A phenylalanine near the C-terminus of the toxin CcdB from Burkholderiales is the landmark of the site studied here. It sits on a helix alongside leucines, and neighbouring strands and loops add small and aliphatic side chains, with some polar ones among them.

The target sequence is: MARFDVYRHPDTALRKLTPYLLDVQNNFIDRVASRVVIPLRHAAAFGPRMRDLNPLFDIAGEDVVLDSAALAAFPAAGLKQPVASLLTHRDDIVVALDTLFGSY

The starting design, a helical minibinder of 66 residues, is: MSEEEKAKARFRRAARVLKRIIKESSKHMTPEQRRENVLAIFQFLVDEFGDDGELAEEALEILMSN

Predicted structure:
Amino acid sequence: MARFDVYRHPDTALRKLTPYLLDVQNNFIDRVASRVVIPLRHAAAFGPRMRDLNPLFDIAGEDVVLDSAALAAFPAAGLKQPVASLLTHRDDIVVALDTLFGSY
Amino acid sequence: MSEEEKAKARFRRAARVLKRIIKESSKHMTPEQRRENVLAIFQFLVDEFGDDGELAEEALEILMSN
Repeated sequence: MARFDVYRHPDTALRKLTPYLLDVQNNFIDRVASRVVIPLRHAAAFGPRMRDLNPLFDIAGEDVVLDSAALAAFPAAGLKQPVASLLTHRDDIVVALDTLFGSY
Repeated sequence: MSEEEKAKARFRRAARVLKRIIKESSKHMTPEQRRENVLAIFQFLVDEFGDDGELAEEALEILMSN
């Protein structure tokens, strides 16, 4: 597993609103049972988004929004087979984290 | 403000934001689940913003407080 890997949400009941989870944890965190993730929400269900805090991405033809304020730990056992990577969008994700933490 | 002071302020602000996130998520957690959540989020903070020993201890105190 690598930082910015995208996983299909392991809970199928939650996939209607939250199809994916984005791994934002460092690559060396095998010694903790959980990794920090940010939910990727279906864009149509998210409502008004802040351009910097909630960037929009395309994953497998779906428009998804990074719900940065819902950052949380998630069991590492549920993060086994990434379906995509947002590494090419690293700068947008970093801007979202900076915005969340108020560094500007 | 110096670059060092800016980095420390950012680190402390990030810790307070993450404490709020922990507090909201912990409403439905056992104490053990909350502890695991706090440790994962603490490690994320240290990895994302860097640390020195004093700031890391301060951040952990913030994250563990009610």

Every structure and binding outcome below comes from prediction, and none has been measured.

At the start, the binder's first helix lays Ala14, Val17 and Leu18 against that phenylalanine, the target's Phe101. Its second helix brings Phe44 and Phe49 to the same residue, while binder Arg10 and Glu48 form salt bridges with target Asp98 and Arg3, respectively. Each mutant is built on the best design so far, called the template, and compared with it. All mutations are in the binder.

Is the effect of Arg10Leu, Ala14Leu and Asn37Tyr on predicted affinity positive, negative, or null? Negative. In the template, Arg10 pairs with target Asp98, Ala14 touches target Phe101, and Asn37 hydrogen-bonds to the backbone of target Ala73. The mutant cannot be placed reliably on the target. Lost polar contacts or added bulk could be responsible, but these causes cannot be separated, and the template stays.

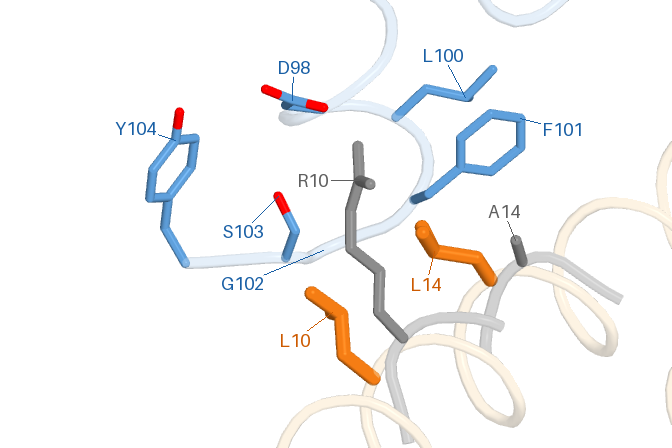
Arg10Leu and Ala14Leu are overlaid on the template's pose near target Asp98 and Phe101, with old side chains gray, new ones orange and target residues blue. The close-ups each come from a single predicted structure, whose polar contacts are dashed; a bond that most other predictions lack is treated as absent in the text.

Can the mutant with Glu24Arg, Ser25Gln and His28Gly out-bind the template? Yes, it is predicted to. None of the old residues touches the target steadily. On the first helix, Arg24 now hydrogen-bonds to the backbone of target Ala69, while Gln25 rests on target Ala72 and bonds to the backbone of Ala73. Loop residue Gly28 makes no steady contact. Long hydrogen-bond donors seem suited to this exposed backbone, although no single mutation can be credited. All three enter the template.

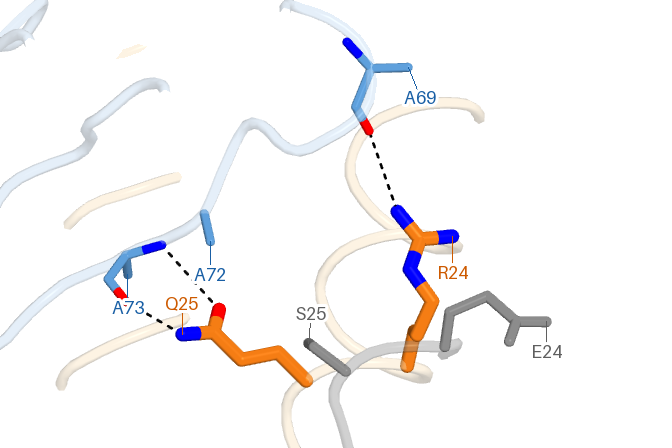
Ser25Gln and Glu24Arg appear with target Ala69, Ala72 and Ala73.

If the binder carried Leu18Gly, Ala40Met and Asp47Pro, would its predicted binding get stronger? No, it would weaken greatly. The template's Leu18 touches target Phe101, its Ala40 lies against target Ser34, and its Asp47 meets target Asn26. No dependable complex emerges for the mutant. Glycine and proline both tend to destabilize helices, and methionine may crowd its site, so any of the three could contribute.

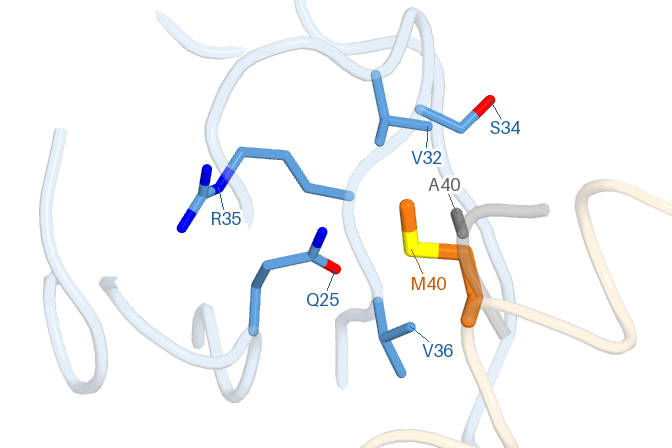
Ala40Met is shown among target Gln25, Val32, Ser34 and Val36.

Does the Ile21Thr mutant hold on to the target more tightly? Seemingly not; its predicted grip loosens. Ile21, on the first helix, sits against target Leu71. Thr21 touches target Ala72 instead, and binder Leu18 picks up a contact with Leu71. That rearrangement apparently fails to make up for placing a smaller, more polar side chain beside a leucine.

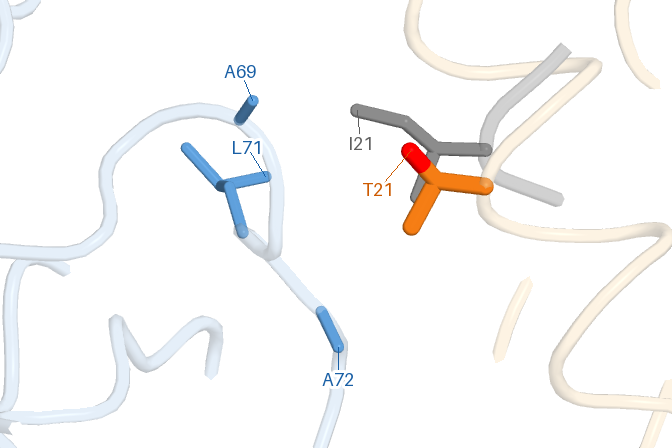
Ile21Thr is drawn beside target Ala69, Leu71 and Ala72.

Is the effect of Phe44Leu on computed affinity positive, negative, or null? Strongly negative. From the second helix, Phe44 reaches into a hydrophobic pocket formed by target Val24, Val36, Leu71, Leu97 and Phe101. With leucine there, the binder's placement becomes uncertain. Since leucine is also hydrophobic, the pocket probably needs the size and flat shape of the ring.

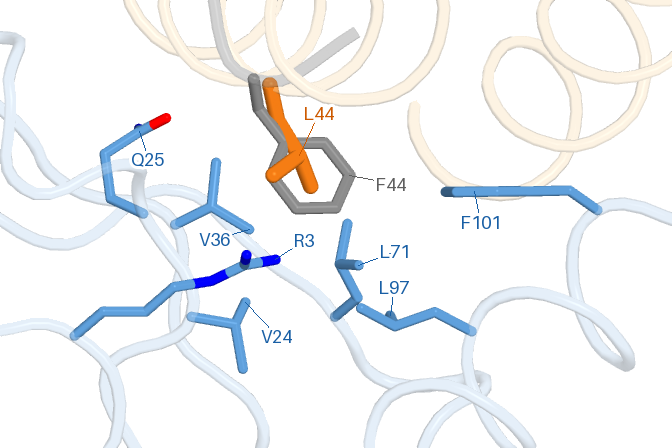
Phe44Leu is shown with target Val24, Val36, Leu71, Leu97 and Phe101.

Can the Val17Asp mutant out-bind the template? No, it is predicted to fall far short. Val17 lies on the ring of target Phe101, and the mutant finds no convincing way to dock. Burying a carboxylate against a nonpolar surface strips away its water without supplying a partner, which is the likely cost here.

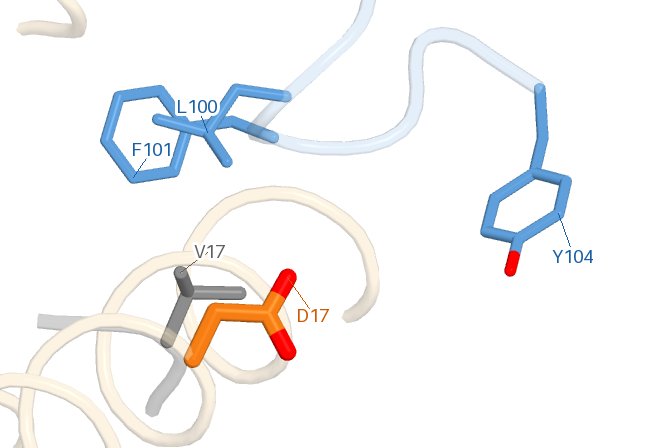
Val17Asp appears next to target Leu100, Phe101 and Tyr104.

If the binder carried Ala40Ile, Asp47Asn and Glu48Thr, would its modelled binding get stronger? No, it would weaken instead. These second-helix positions meet target Ser34, Asn26 and Arg3, respectively, and Ala40 also makes a backbone hydrogen bond to target Gln25. The mutant has no trustworthy bound structure. Threonine cannot keep the salt bridge and isoleucine may be too bulky, but neither effect is isolated.

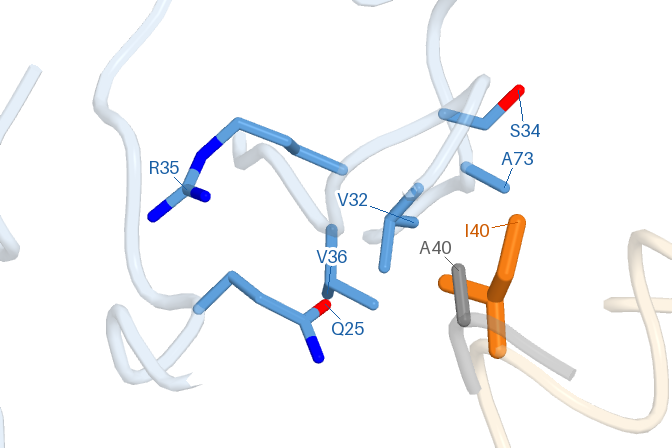
Ala40Ile is drawn with target Gln25, Ser34, Val36 and Ala73.

Does the mutant with Gln25Tyr, Phe44Thr and Glu48Phe hold on more tightly? Seemingly not; its computed grip loosens sharply. It replaces the glutamine bonded to target Ala73, the ring in the hydrophobic pocket and the partner of target Arg3, and its own contacts cannot be assigned with confidence. Given the result for Phe44Leu, losing the ring may be enough, though the other mutations could add to the damage.

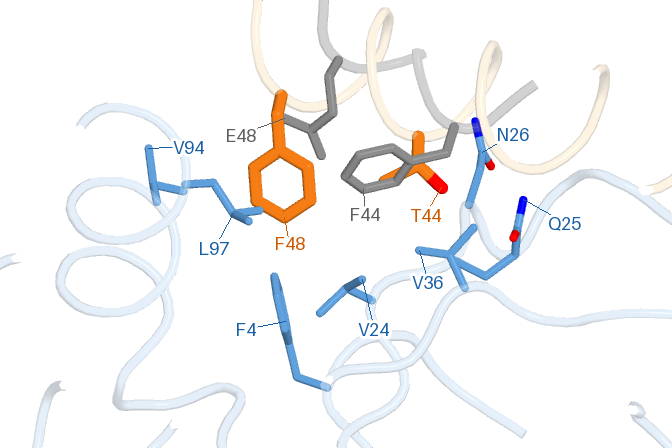
Phe44Thr and Glu48Phe are shown near target Val24, Asn26, Val36 and Leu97.

Is the effect of Val17Thr on predicted affinity positive, negative, or null? About null. Thr17 keeps valine's contact with target Phe101 and also touches Leu100. Threonine has nearly the same branched shape as valine and carries no charge, which may explain why it is tolerated where aspartate is not. The template keeps valine.

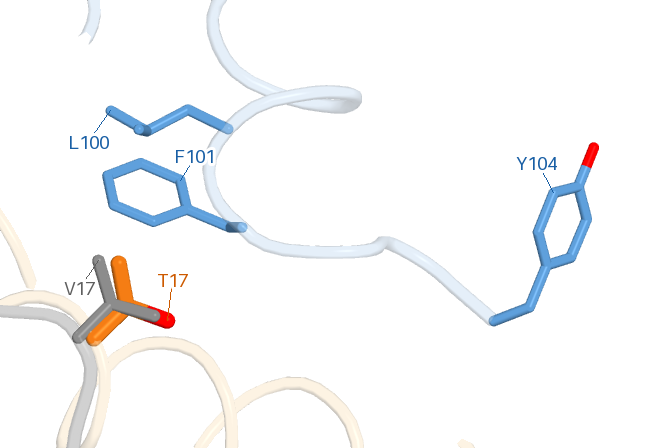
Val17Thr sits beside target Leu100, Phe101 and Tyr104.

Can the Asn37Val mutant out-bind the template? Yes, and by a wide predicted margin. In the current template, Asn37 on the second helix hydrogen-bonds to target Ser34 and leans on Ala73. Valine gives up the bond and keeps the Ala73 contact. Meanwhile, binder Arg24 gains a contact with target Ala70 and a hydrogen bond to the backbone of Leu71. A compact nonpolar side chain plausibly suits the alanine's methyl group and lets the first helix settle closer. Val37 joins the template.

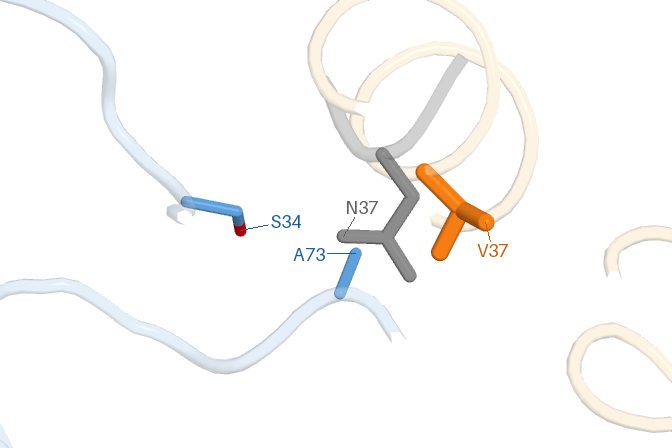
Asn37Val is shown with target Ser34 and Ala73.

If the binder carried Leu18Phe, Glu48Phe and Phe49Ser, would its binding be expected to strengthen? No, it would weaken greatly. Phe18 keeps leucine's contact with target Phe101 and adds Leu71. Phe48 trades the salt bridge with target Arg3 for contact with Leu97 and Phe101, while Ser49 loses touch with target Phe101. The new hydrophobic contacts may not repay what is lost, or the added rings may crowd the interface.

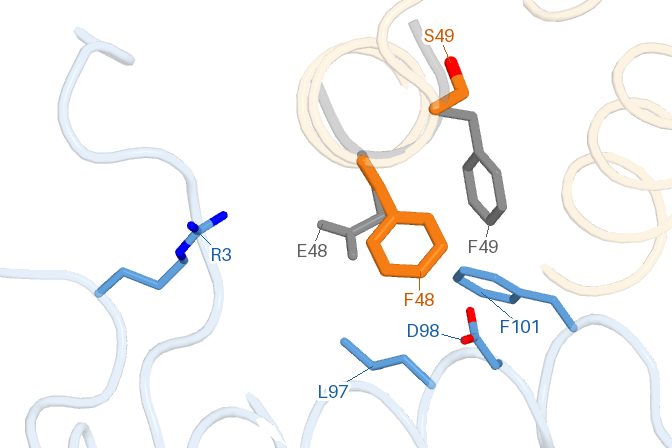
Glu48Phe and Phe49Ser appear with target Arg3, Leu97, Asp98 and Phe101.

Does the Ser65Ala mutant hold on to the target more tightly? Seemingly not; its predicted grip stays similar. Position 65 lies in the binder's C-terminal tail, where neither residue has a lasting contact with the target. Binder Arg24 loses its contact with target Ala70 at no apparent cost. Serine stays.

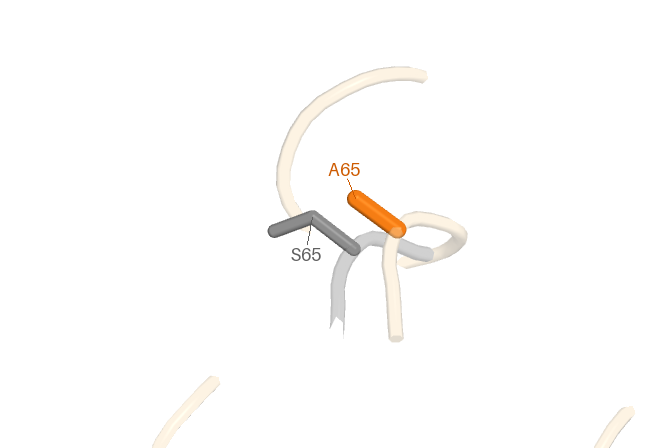
Ser65Ala is shown with no target residue close enough to draw.

Is the effect of Ala56Lys on modelled affinity positive, negative, or null? Essentially null. Neither side chain engages the target from this spot on the third helix, so the lysine probably just extends into solvent. The template is unchanged.

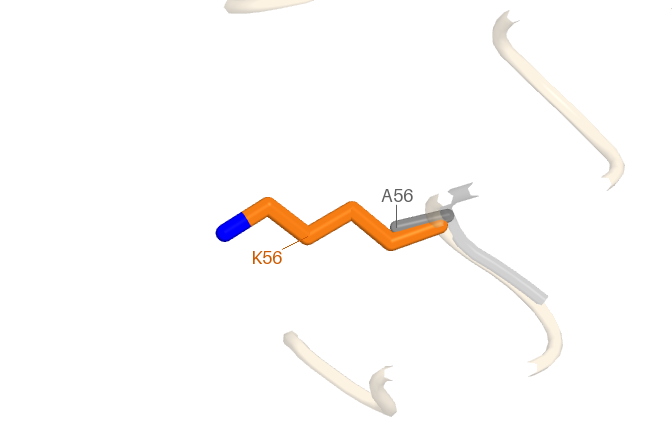
Ala56Lys appears without any nearby target residue.

Can the mutant with Val17Ile, Phe42His and Phe49Leu out-bind the template? No, the prediction is a tie. Val17 touches target Leu100 and Phe101 in this template, whereas Ile17 touches only Phe101. Leu49 merely grazes the target ring that Phe49 rests on, and position 42 makes no steady contact either way. Conservative swaps around Phe101 seem tolerable, although opposing effects could be cancelling. None is carried forward.

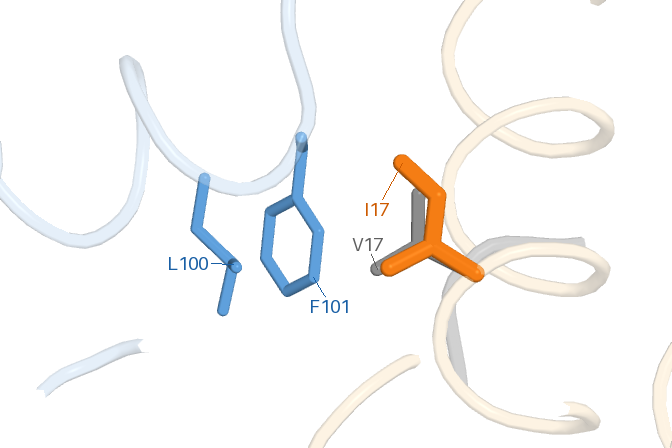
Val17Ile is drawn against target Leu100 and Phe101.

If the binder carried Glu3Pro, would its predicted binding get stronger? No, it would stay about the same. Position 3 is away from the interface before and after. It lies at the very start of the first helix, where proline is usually easy to accommodate because no backbone amide hydrogen is needed. Glutamate remains.

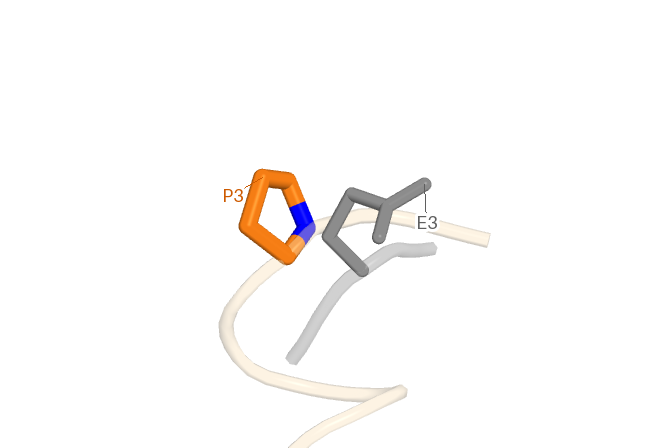
Glu3Pro is shown with no target residue in drawing range.

Does the mutant with Val17Met, Leu18Arg and Arg24Lys hold on more tightly? Seemingly not; its modelled grip is far looser. In the template, Val17 and Leu18 cover target Phe101, and Arg24 bonds to the backbone of target Ala69 and Leu71. The mutant yields no reliable arrangement. A charge beside Phe101 is a plausible culprit, but methionine's extra length and lysine's poorer ability to bridge carbonyls may also matter.

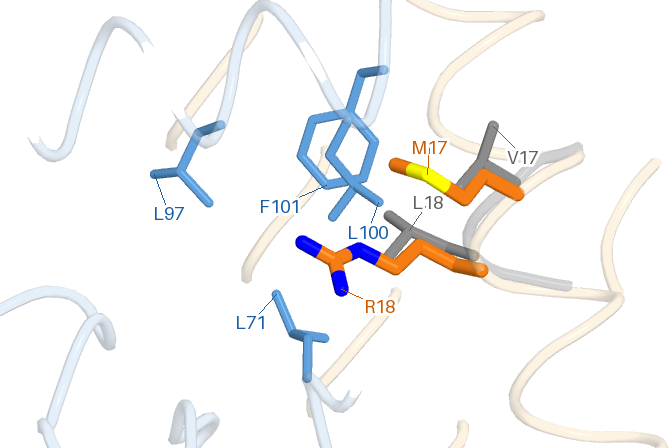
Val17Met and Leu18Arg are overlaid on the template's pose near target Leu71, Leu97, Leu100 and Phe101.

Is the effect of Ala40Tyr on predicted affinity positive, negative, or null? Strongly negative. Ala40 fits against target Ser34 and makes a backbone hydrogen bond to target Gln25. Tyr40 spreads over target Val32, Ala33 and Ser34, but that bond disappears and binder Val37 parts from target Ala73. The large ring probably wedges the second helix away from the target's strands.

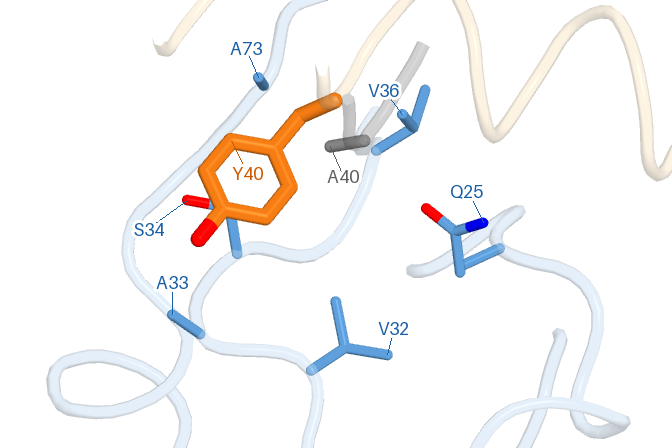
Ala40Tyr is shown among target Gln25, Val32, Ala33, Ser34 and Ala73.

Can the Ile62Leu mutant out-bind the template? Yes, it is predicted to. Neither residue, on the third helix, has a steady contact with the target, so the contacts do not explain the gain. Leucine favors helices more than isoleucine does and might steady the fold, but that is conjecture. Leu62 enters the template.

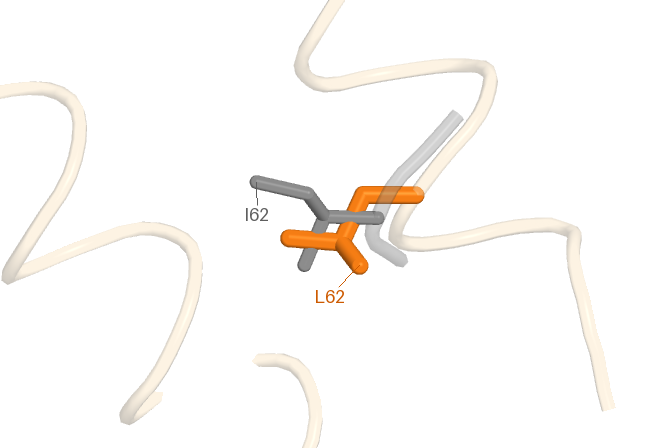
Ile62Leu appears with no target residue near enough to show.

If the binder carried Ala40Thr, would its computed binding get stronger? No, it would stay about the same. Thr40 keeps alanine's contact with target Ser34 and also reaches Arg35 and Ala73. There appears to be room for a modestly larger side chain, though the added contacts bring no evident benefit. Alanine stays.

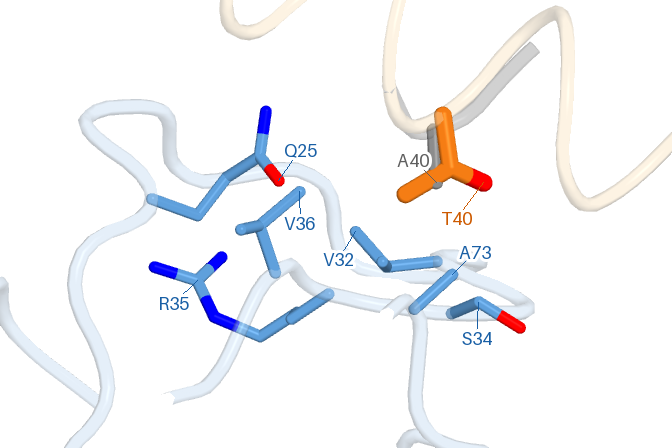
Ala40Thr is drawn with target Ser34, Arg35 and Ala73.

The best design overall carries Glu24Arg, Ser25Gln, His28Gly, Asn37Val and Ile62Leu. It is predicted to bind far better than the starting design, and its interface is modelled with confidence.

Its sequence is: MSEEEKAKARFRRAARVLKRIIKRQSKGMTPEQRREVVLAIFQFLVDEFGDDGELAEEALELLMSN

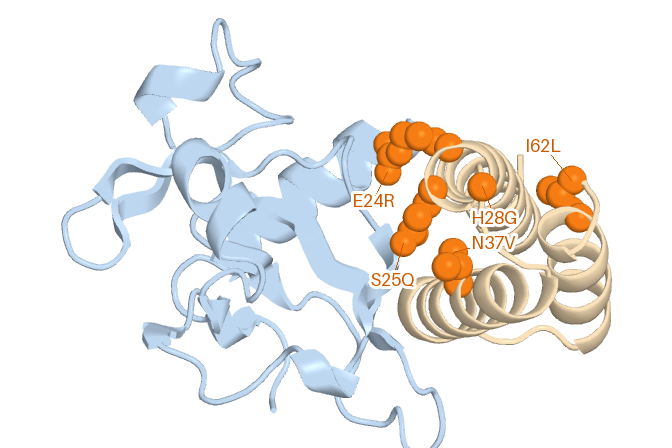
The final complex shows the target in pale blue and the binder in pale orange, with side chains that differ from the start as orange spheres.

Against this target, the predictions favor a hydrophobic core built on binder Phe44, whose ring fills the pocket of target Val24, Val36, Leu71, Leu97 and Phe101. Around it, they favor an uncharged, branched residue at binder position 17 and isoleucine over threonine at 21, facing target Leu71. Binder Ala14, Leu18 and Phe49 complete the cover over Phe101, and Glu48 pairs with target Arg3, though these positions are changed only in combination and their separate worth is uncertain.

Along the target's strands, the predictions favor compact side chains, with valine at binder position 37 and alanine or threonine at 40. Long hydrogen-bond donors at binder positions 24 and 25 appear to suit the target backbone from Ala69 to Ala73, with the caveat that they arrive together with Gly28. Away from the interface, leucine is preferred at 62. The things to avoid are a smaller residue at 44, a negative charge at 17 and a bulky ring at 40, and probably also arginine at 18 or helix-breaking residues within the binding face.